# Side-chain swaps in a minibinder for hydroxymethylpyrimidine kinase

The target is hydroxymethylpyrimidine kinase.

Target sequence: MQADLMTLSALGCHALTVVTAVTVQDSAGVEEVVPMDDDLLVDQARVLLADMPVAAFKIGVMGSIENIAAIAEIISDYPDVPVVLDPVLSSGRGDELADEDMVIALQELLLPLTTVLTPNSLEARRLAQADDDDDDGGDFADEDDLDDDDESAQDDHRGVATPSLDQCARQLIAAGCGHVLLTGTHESTARVANVLYGPSGVIRRDEWDRLPGSYHGSGCTLASAVAAWLAHGLDIGEAVHAAQEYTWRTLEAGFRPGMGQHLPDRFFFLRERHAAAAGGAADEGDGDDA

Starting binder sequence: GLVIIDAGGPNGGIPAASDDDPNLSPEQRRFNQLFRRLMRLLFDFDPHSAAQRAEARALIRELEALADKVSEYSLFAFYYAIDLFEDKVRRAAQ

Computed backbone of the complex, before any changes:
Amino acid sequence: MQADLMTLSALGCHALTVVTAVTVQDSAGVEEVVPMDDDLLVDQARVLLADMPVAAFKIGVMGSIENIAAIAEIISDYPDVPVVLDPVLSSGRGDELADEDMVIALQELLLPLTTVLTPNSLEARRLAQADDDDDDGGDFADEDDLDDDDESAQDDHRGVATPSLDQCARQLIAAGCGHVLLTGTHESTARVANVLYGPSGVIRRDEWDRLPGSYHGSGCTLASAVAAWLAHGLDIGEAVHAAQEYTWRTLEAGFRPGMGQHLPDRFFFLRERHAAAAGGAADEGDGDDA
Amino acid sequence: GLVIIDAGGPNGGIPAASDDDPNLSPEQRRFNQLFRRLMRLLFDFDPHSAAQRAEARALIRELEALADKVSEYSLFAFYYAIDLFEDKVRRAAQ
Repeated sequence: MQADLMTLSALGCHALTVVTAVTVQDSAGVEEVVPMDDDLLVDQARVLLADMPVAAFKIGVMGSIENIAAIAEIISDYPDVPVVLDPVLSSGRGDELADEDMVIALQELLLPLTTVLTPNSLEARRLAQADDDDDDGGDFADEDDLDDDDESAQDDHRGVATPSLDQCARQLIAAGCGHVLLTGTHESTARVANVLYGPSGVIRRDEWDRLPGSYHGSGCTLASAVAAWLAHGLDIGEAVHAAQEYTWRTLEAGFRPGMGQHLPDRFFFLRERHAAAAGGAADEGDGDDA
Repeated sequence: GLVIIDAGGPNGGIPAASDDDPNLSPEQRRFNQLFRRLMRLLFDFDPHSAAQRAEARALIRELEALADKVSEYSLFAFYYAIDLFEDKVRRAAQ
């Protein structure tokens, strides 16, 4: 929630939050997720939506199947409003945030309502194949023998039983999701690739330098930035590229507040502006335009 | 969480779908139009094009002239756009 509000405010949006769950977490990870009552969630959303216009929805951690269903019902009343879903199946350190029943509810109730899904590779695999055996340890040896030269596939080489990330993204679109922004492909290289899929296939592929360290909230920042640019009226390709550009700048400027992960600096551009003004101190004192 | 996002109106940023909101001042309406032009230029920006750099600088000057008459959210987004332009030019010069 804080990451979402800061990102949306930095990008010129007015954002109102509907609390779906309380998380017990620090910069190192998530210890607990406590779902809100779904009736209270609905009351919060309906009061806000009756009072003010909506240009986009962003969905993150939901906490329960009941909350997934309540959100799906609410957003189904707004079919022309873009929906960004950050599926958040696990924390940044790998804590499980969604059980298999929640993954099924996401697939059945929210994917068909989603304009842009922002999964990482693990989330994309899990959402594309929730009713398959997903023990992670499948037929790794067989995959290694069948690898075509996809470098990310070498980490998952267990043969024909494990579909490519491209196949996972296409399956999610076939299940009713409008677009898939698959994040963090080729993570074994010096660069990170993000791939946007639409109904006709790959729309764009963007590459970014891999930053050292571990970051908390980069996925939330990216998803909220996509929603911000969709709310401003950019098309999907424009919004996704603009959001990635902003997100990488926040990570490049990121900081470590505690003993755990780094955080994005979502207002980095205000720091840059302050530094420029300090370098030209005469302008502060003398300029009419200040 | 579920986040409800408004990019228009008196407290919001740049309206996506409606410049016809009767509650927008003429200055905020003009700012929104110019800012959208700037963002579309910067989205597909060629920092080696002198023409595109000149167009971006001209839009930034017009937006700056309106800055004291628009919402604070509009100013945050505008300051990001200035930084984005300067960063793209700076990186291209390296």

All structures, and every verdict on whether a swap helps binding, are computed rather than measured.

## F76E

The F76E mutation, in the binder's third helix, is predicted to spare affinity for the target. Phenylalanine rests against target A10, F267 and L270, whereas glutamate hydrogen-bonds to target S9. That bond, with new ones from binder D6 and A7, may offset the lost nonpolar contact. The starting design remains the baseline.

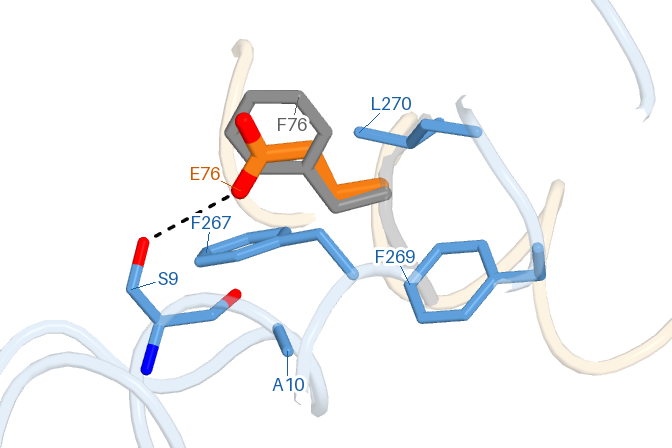
F76E is shown with the old side chain in gray, the new in orange, and target S9, A10, F267 and L270 in blue. Here and below, any dashes link polar atoms that lie close in one sampled model; some don't hold up in repeat predictions, and the text doesn't count them.

## D6A

Due to D6A, in the binder's strand, the modelled interaction is reinforced. Alanine keeps the backbone hydrogen bond to target H14 and also packs against that residue, while binder A7 moves from target A231 to P53 and V54. Removing a charge that is costly to bury may let the strand settle. This candidate becomes the baseline.

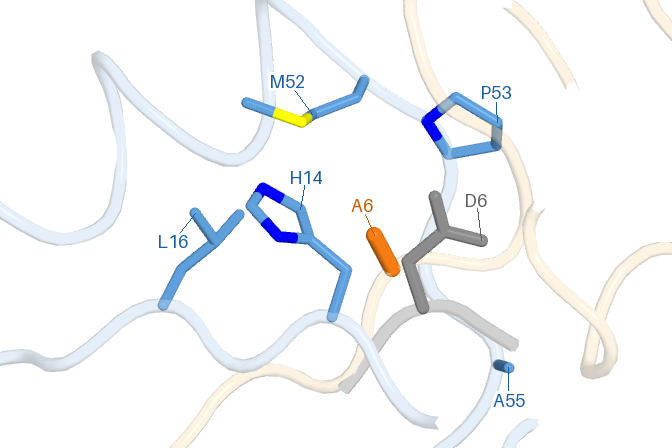
D6A is shown beside target H14, L16, P53 and A55.

## G1Y

For predicted binding, G1Y is inconsequential. At the tip of the strand, tyrosine adds contact with target M1 and preserves the backbone hydrogen bonds to target T20, G60 and V61. Those bonds need no particular side chain, which may explain the tolerance. The baseline keeps glycine.

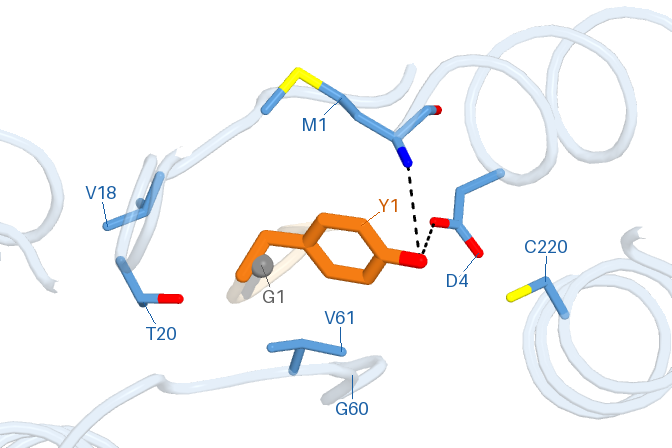
G1Y is shown near target M1, T20, G60 and V61.

## F35A

The F35A variant is expected to bind less strongly than the baseline. In the binder's first helix, phenylalanine lies against target W229 and H232, but alanine makes no lasting contact with the target. Uncovering this aromatic patch is the likely cost, and the swap is dropped.

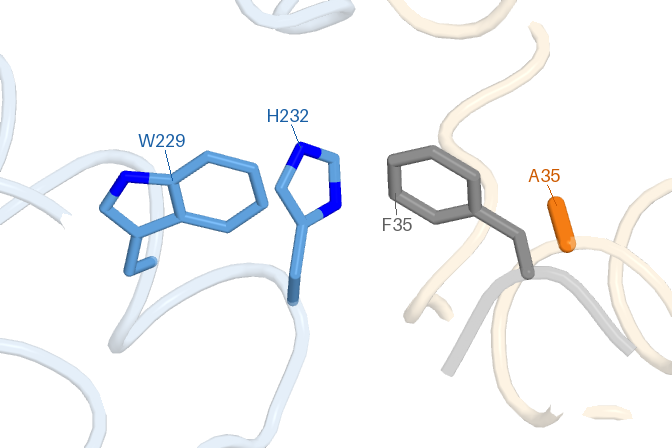
F35A is shown with target W229 and H232.

## G1L and A7E

Together, G1L and A7E leave predicted affinity about the same. Leucine retains glycine's backbone bonds and reaches target M1, D4 and T17. In the loop after the strand, glutamate meets target P53, V54 and A55 just as alanine does. The added contact brings no evident net benefit, and neither swap is kept.

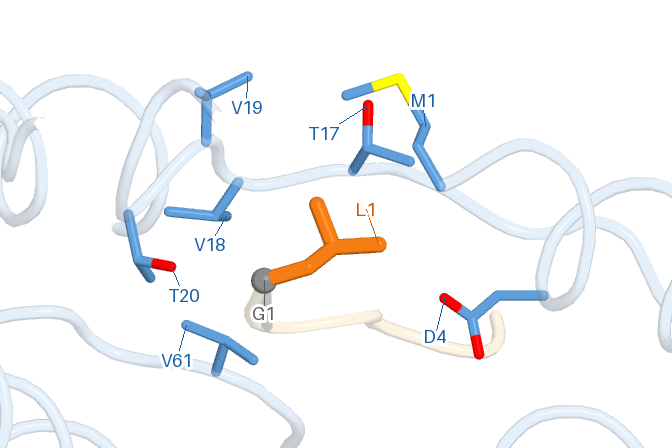
G1L is shown among target M1, D4, T17 and T20.

## L2Y

With L2Y, the computed strength of the interaction is essentially undisturbed. In the strand, leucine nestles among target V18, F57 and I71 and bonds to the backbone of V18. Tyrosine instead touches target M1, and the binder shifts so that its V3 takes over the backbone bond. This alternative pairing may compensate. The baseline stands.

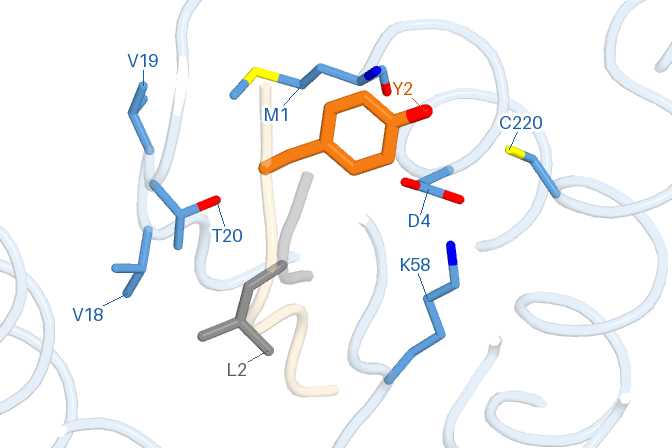
L2Y is shown near target M1, V18 and T20, with the old binder overlaid on the new pose.

## V3E

For binding to the target, V3E is predicted to matter little. Like valine, glutamate contacts target D4 and L8 and pairs with the backbone of target K58. It brings a negative charge close to that of D4 but also hydrogen-bonds to target T17, and these effects may cancel. Valine stays in the strand.

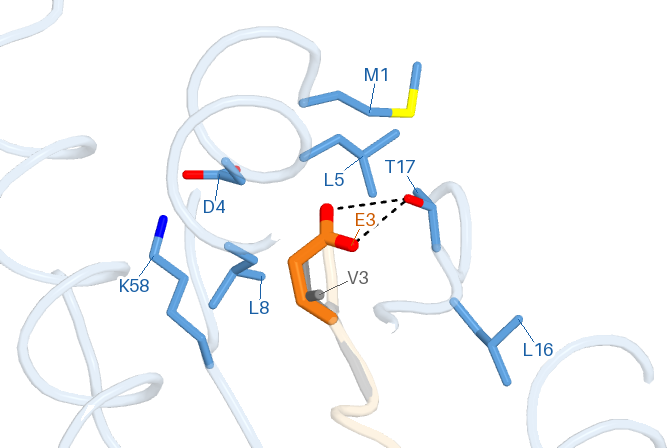
V3E is shown among target D4, L8, T17 and K58.

## L2P

The L2P variant is expected to bind about as strongly as the baseline. Proline, which has no backbone NH to donate, gives up leucine's contacts and leans on target A21. The binder repositions, and its G1 loses bonds to target T20 and G60. The contacts do not explain why this costs so little. The swap is not adopted.

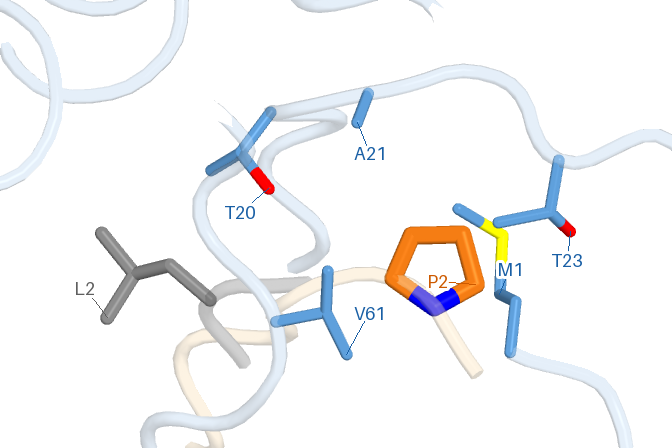
L2P is shown near target T20, A21 and V61, with the old binder superimposed on the new pose.

## L2D and A6G

The paired strand mutations L2D and A6G spare modelled affinity. Aspartate only grazes the target around V18, and glycine loses alanine's hold on target H14. The tolerance suggests that D6A helps more by removing aspartate than by adding packing, although this pair cannot isolate that effect. The baseline is unchanged.

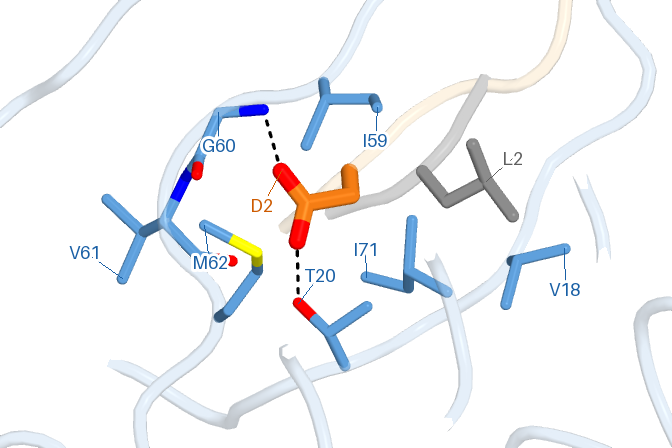
L2D is shown with target V18, T20, V61 and I71.

## R40K

After R40K, in the first helix, the predicted interaction is about as strong as before. Lysine loses arginine's hydrogen bond to the backbone of target G233 but preserves the salt bridge to target E238. A positive charge appears sufficient here. The baseline retains arginine.

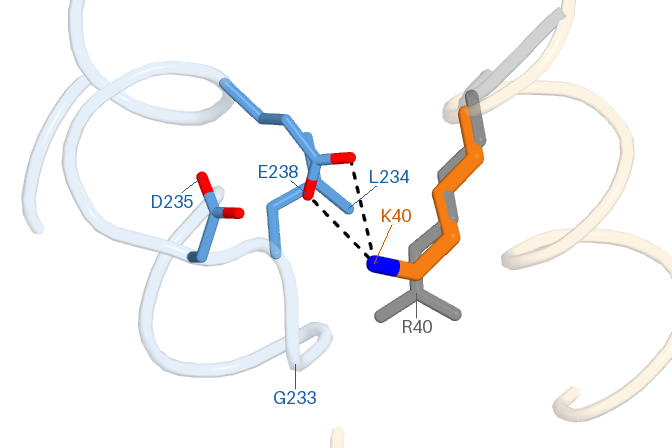
R40K is shown beside target G233 and E238.

## Y80W

For predicted binding, Y80W is severely harmful. From the third helix, both rings contact target L11, W229, Y246, F268 and F269, so the contacts alone do not explain the drop. The larger indole may fit poorly in a pocket that suits tyrosine. The candidate is rejected.

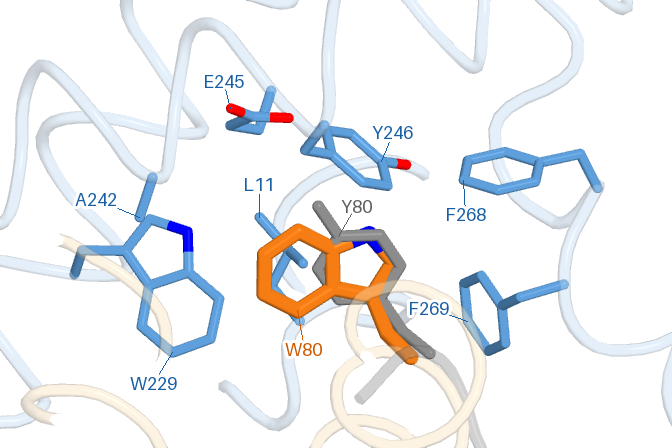
Y80W is shown among target L11, W229, Y246, F268 and F269.

## D83S

The D83S variant is predicted to bind about as strongly as the baseline. In the third helix, aspartate forms a salt bridge with target R249 but sits near the like charge of target E272. Serine hydrogen-bonds to both, plausibly shedding an attraction and a repulsion together. The swap is not carried forward.

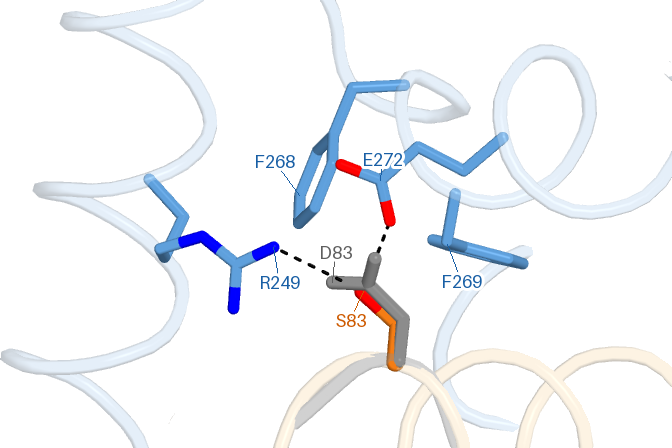
D83S is shown with target R249, F269 and E272.

## I5V and F76M

Combined, I5V and F76M boost predicted affinity. In the strand, valine keeps isoleucine's backbone bonds and its packing with target L8, C13 and A56, but no longer reaches A227. Methionine covers target A10, F267 and L270, as phenylalanine does, and adds F269. Its flexible chain may follow this surface better, though neither swap can be credited alone. Both join D6A in the baseline.

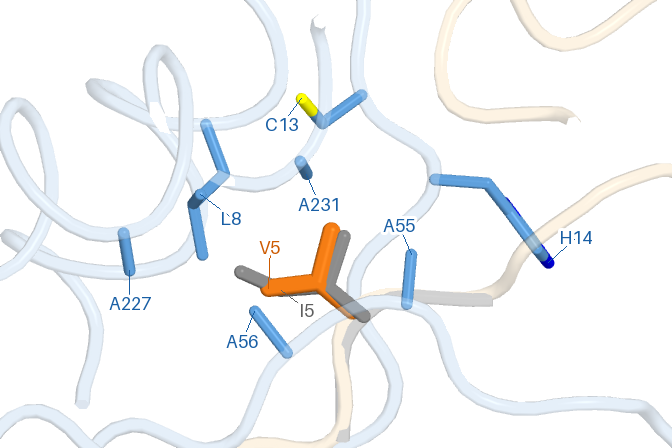
I5V is shown among target L8, C13, A56 and A227.

## G1T and M39W

Due to G1T and M39W, the modelled interaction is undermined. Threonine adds contact with target T17. In the first helix, tryptophan keeps methionine's contact with target W229 and extends to L234 and A242. However, binder F35 loses target W229 and H232, and binder R40 loses its bond to target G233. Given the F35A result and the earlier tolerance at position 1, crowding by tryptophan is the likelier cause. Both swaps are discarded.

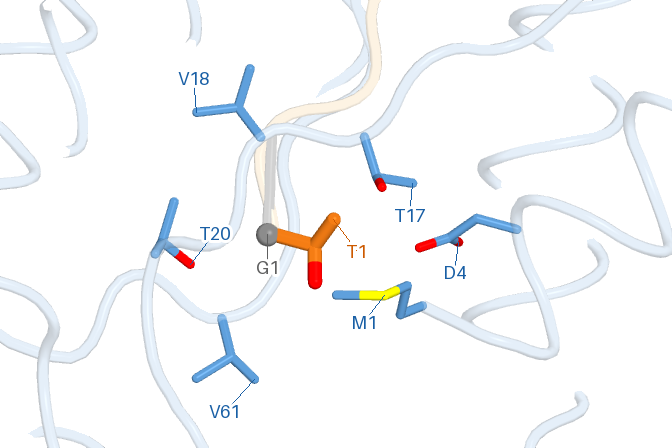
G1T is shown near target T17, T20 and V61.

## F43V

For binding to the target, F43V is computed to be beneficial. In the first helix, valine gives up phenylalanine's contacts with target R204 and G237 but stays against E238 and H241. Its backbone now hydrogen-bonds to H241, and binder D44 gains a salt bridge with target R204. Removing the ring may make room for these polar interactions. The swap enters the baseline.

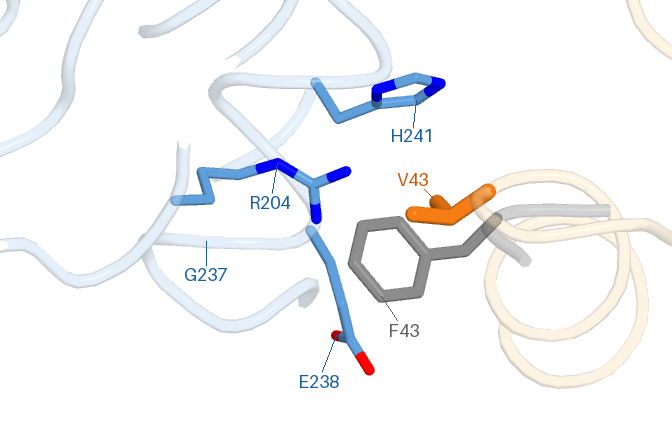
F43V is shown with target R204, G237, E238 and H241.

## V5Y and M76D

The variant carrying V5Y and M76D is expected to bind less strongly. Tyrosine keeps valine's contacts, extends to target K58, A227, A228 and A231, and bonds to the backbone of target S224. Aspartate merely skims the nonpolar patch that methionine covers. Because glutamate is tolerated at position 76 in the starting design, lost packing may not be the whole explanation. Tyrosine may also crowd the strand, where binder V3 and A6 lose contacts. Neither swap is kept.

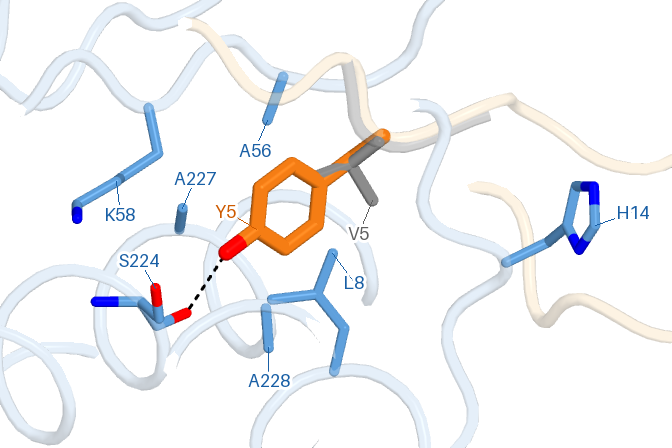
V5Y is shown among target L8, K58, S224, A227 and A228.

## The design with I5V, D6A, F43V and F76M

The best design overall carries these four swaps. It is predicted to bind far better than the start, and its interface is modelled with confidence.

Final binder sequence: GLVIVAAGGPNGGIPAASDDDPNLSPEQRRFNQLFRRLMRLLVDFDPHSAAQRAEARALIRELEALADKVSEYSLMAFYYAIDLFEDKVRRAAQ

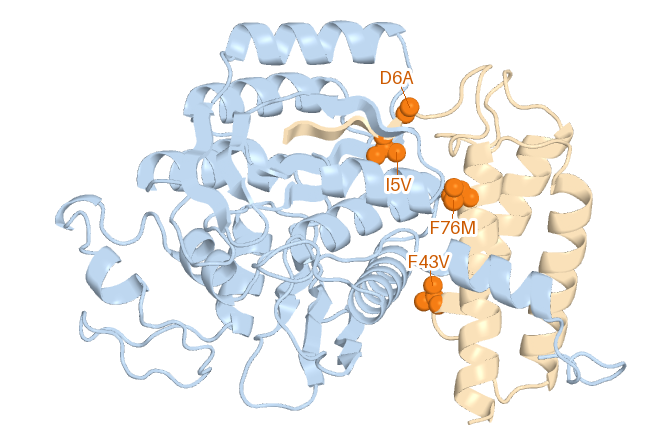
The final complex is shown with the target in pale blue, the binder in pale orange and the changed side chains as orange spheres.

## What the target wants from a binder

The predictions favor a strand that pairs with the target's backbone, with nonpolar binder I4 against target L48, L49 and F57. A compact nonpolar residue suits binder position 5, and a small uncharged one suits position 6. Positions 1 to 3 accept varied side chains, sometimes through a shift in pose.

On the helices, the favored anchors are aromatic binder F35, against target W229 and H232, and binder Y80 in its largely aromatic pocket. Valine is preferred to phenylalanine at position 43, and methionine serves well at 39 and, in combination with V5, at 76. Complementary charges surround these contacts: binder R40, K88 and R91 meet target E238, E245 and E252, while binder D44 and D87 meet target R204 and R249.

The predictions argue against aspartate at binder position 6, against trimming F35 to alanine and, most strongly, against tryptophan at 80. Bulky rings at 5 and 39 are also suspect, though each appears only alongside another swap. A side chain that touches more of this target does not necessarily improve predicted binding.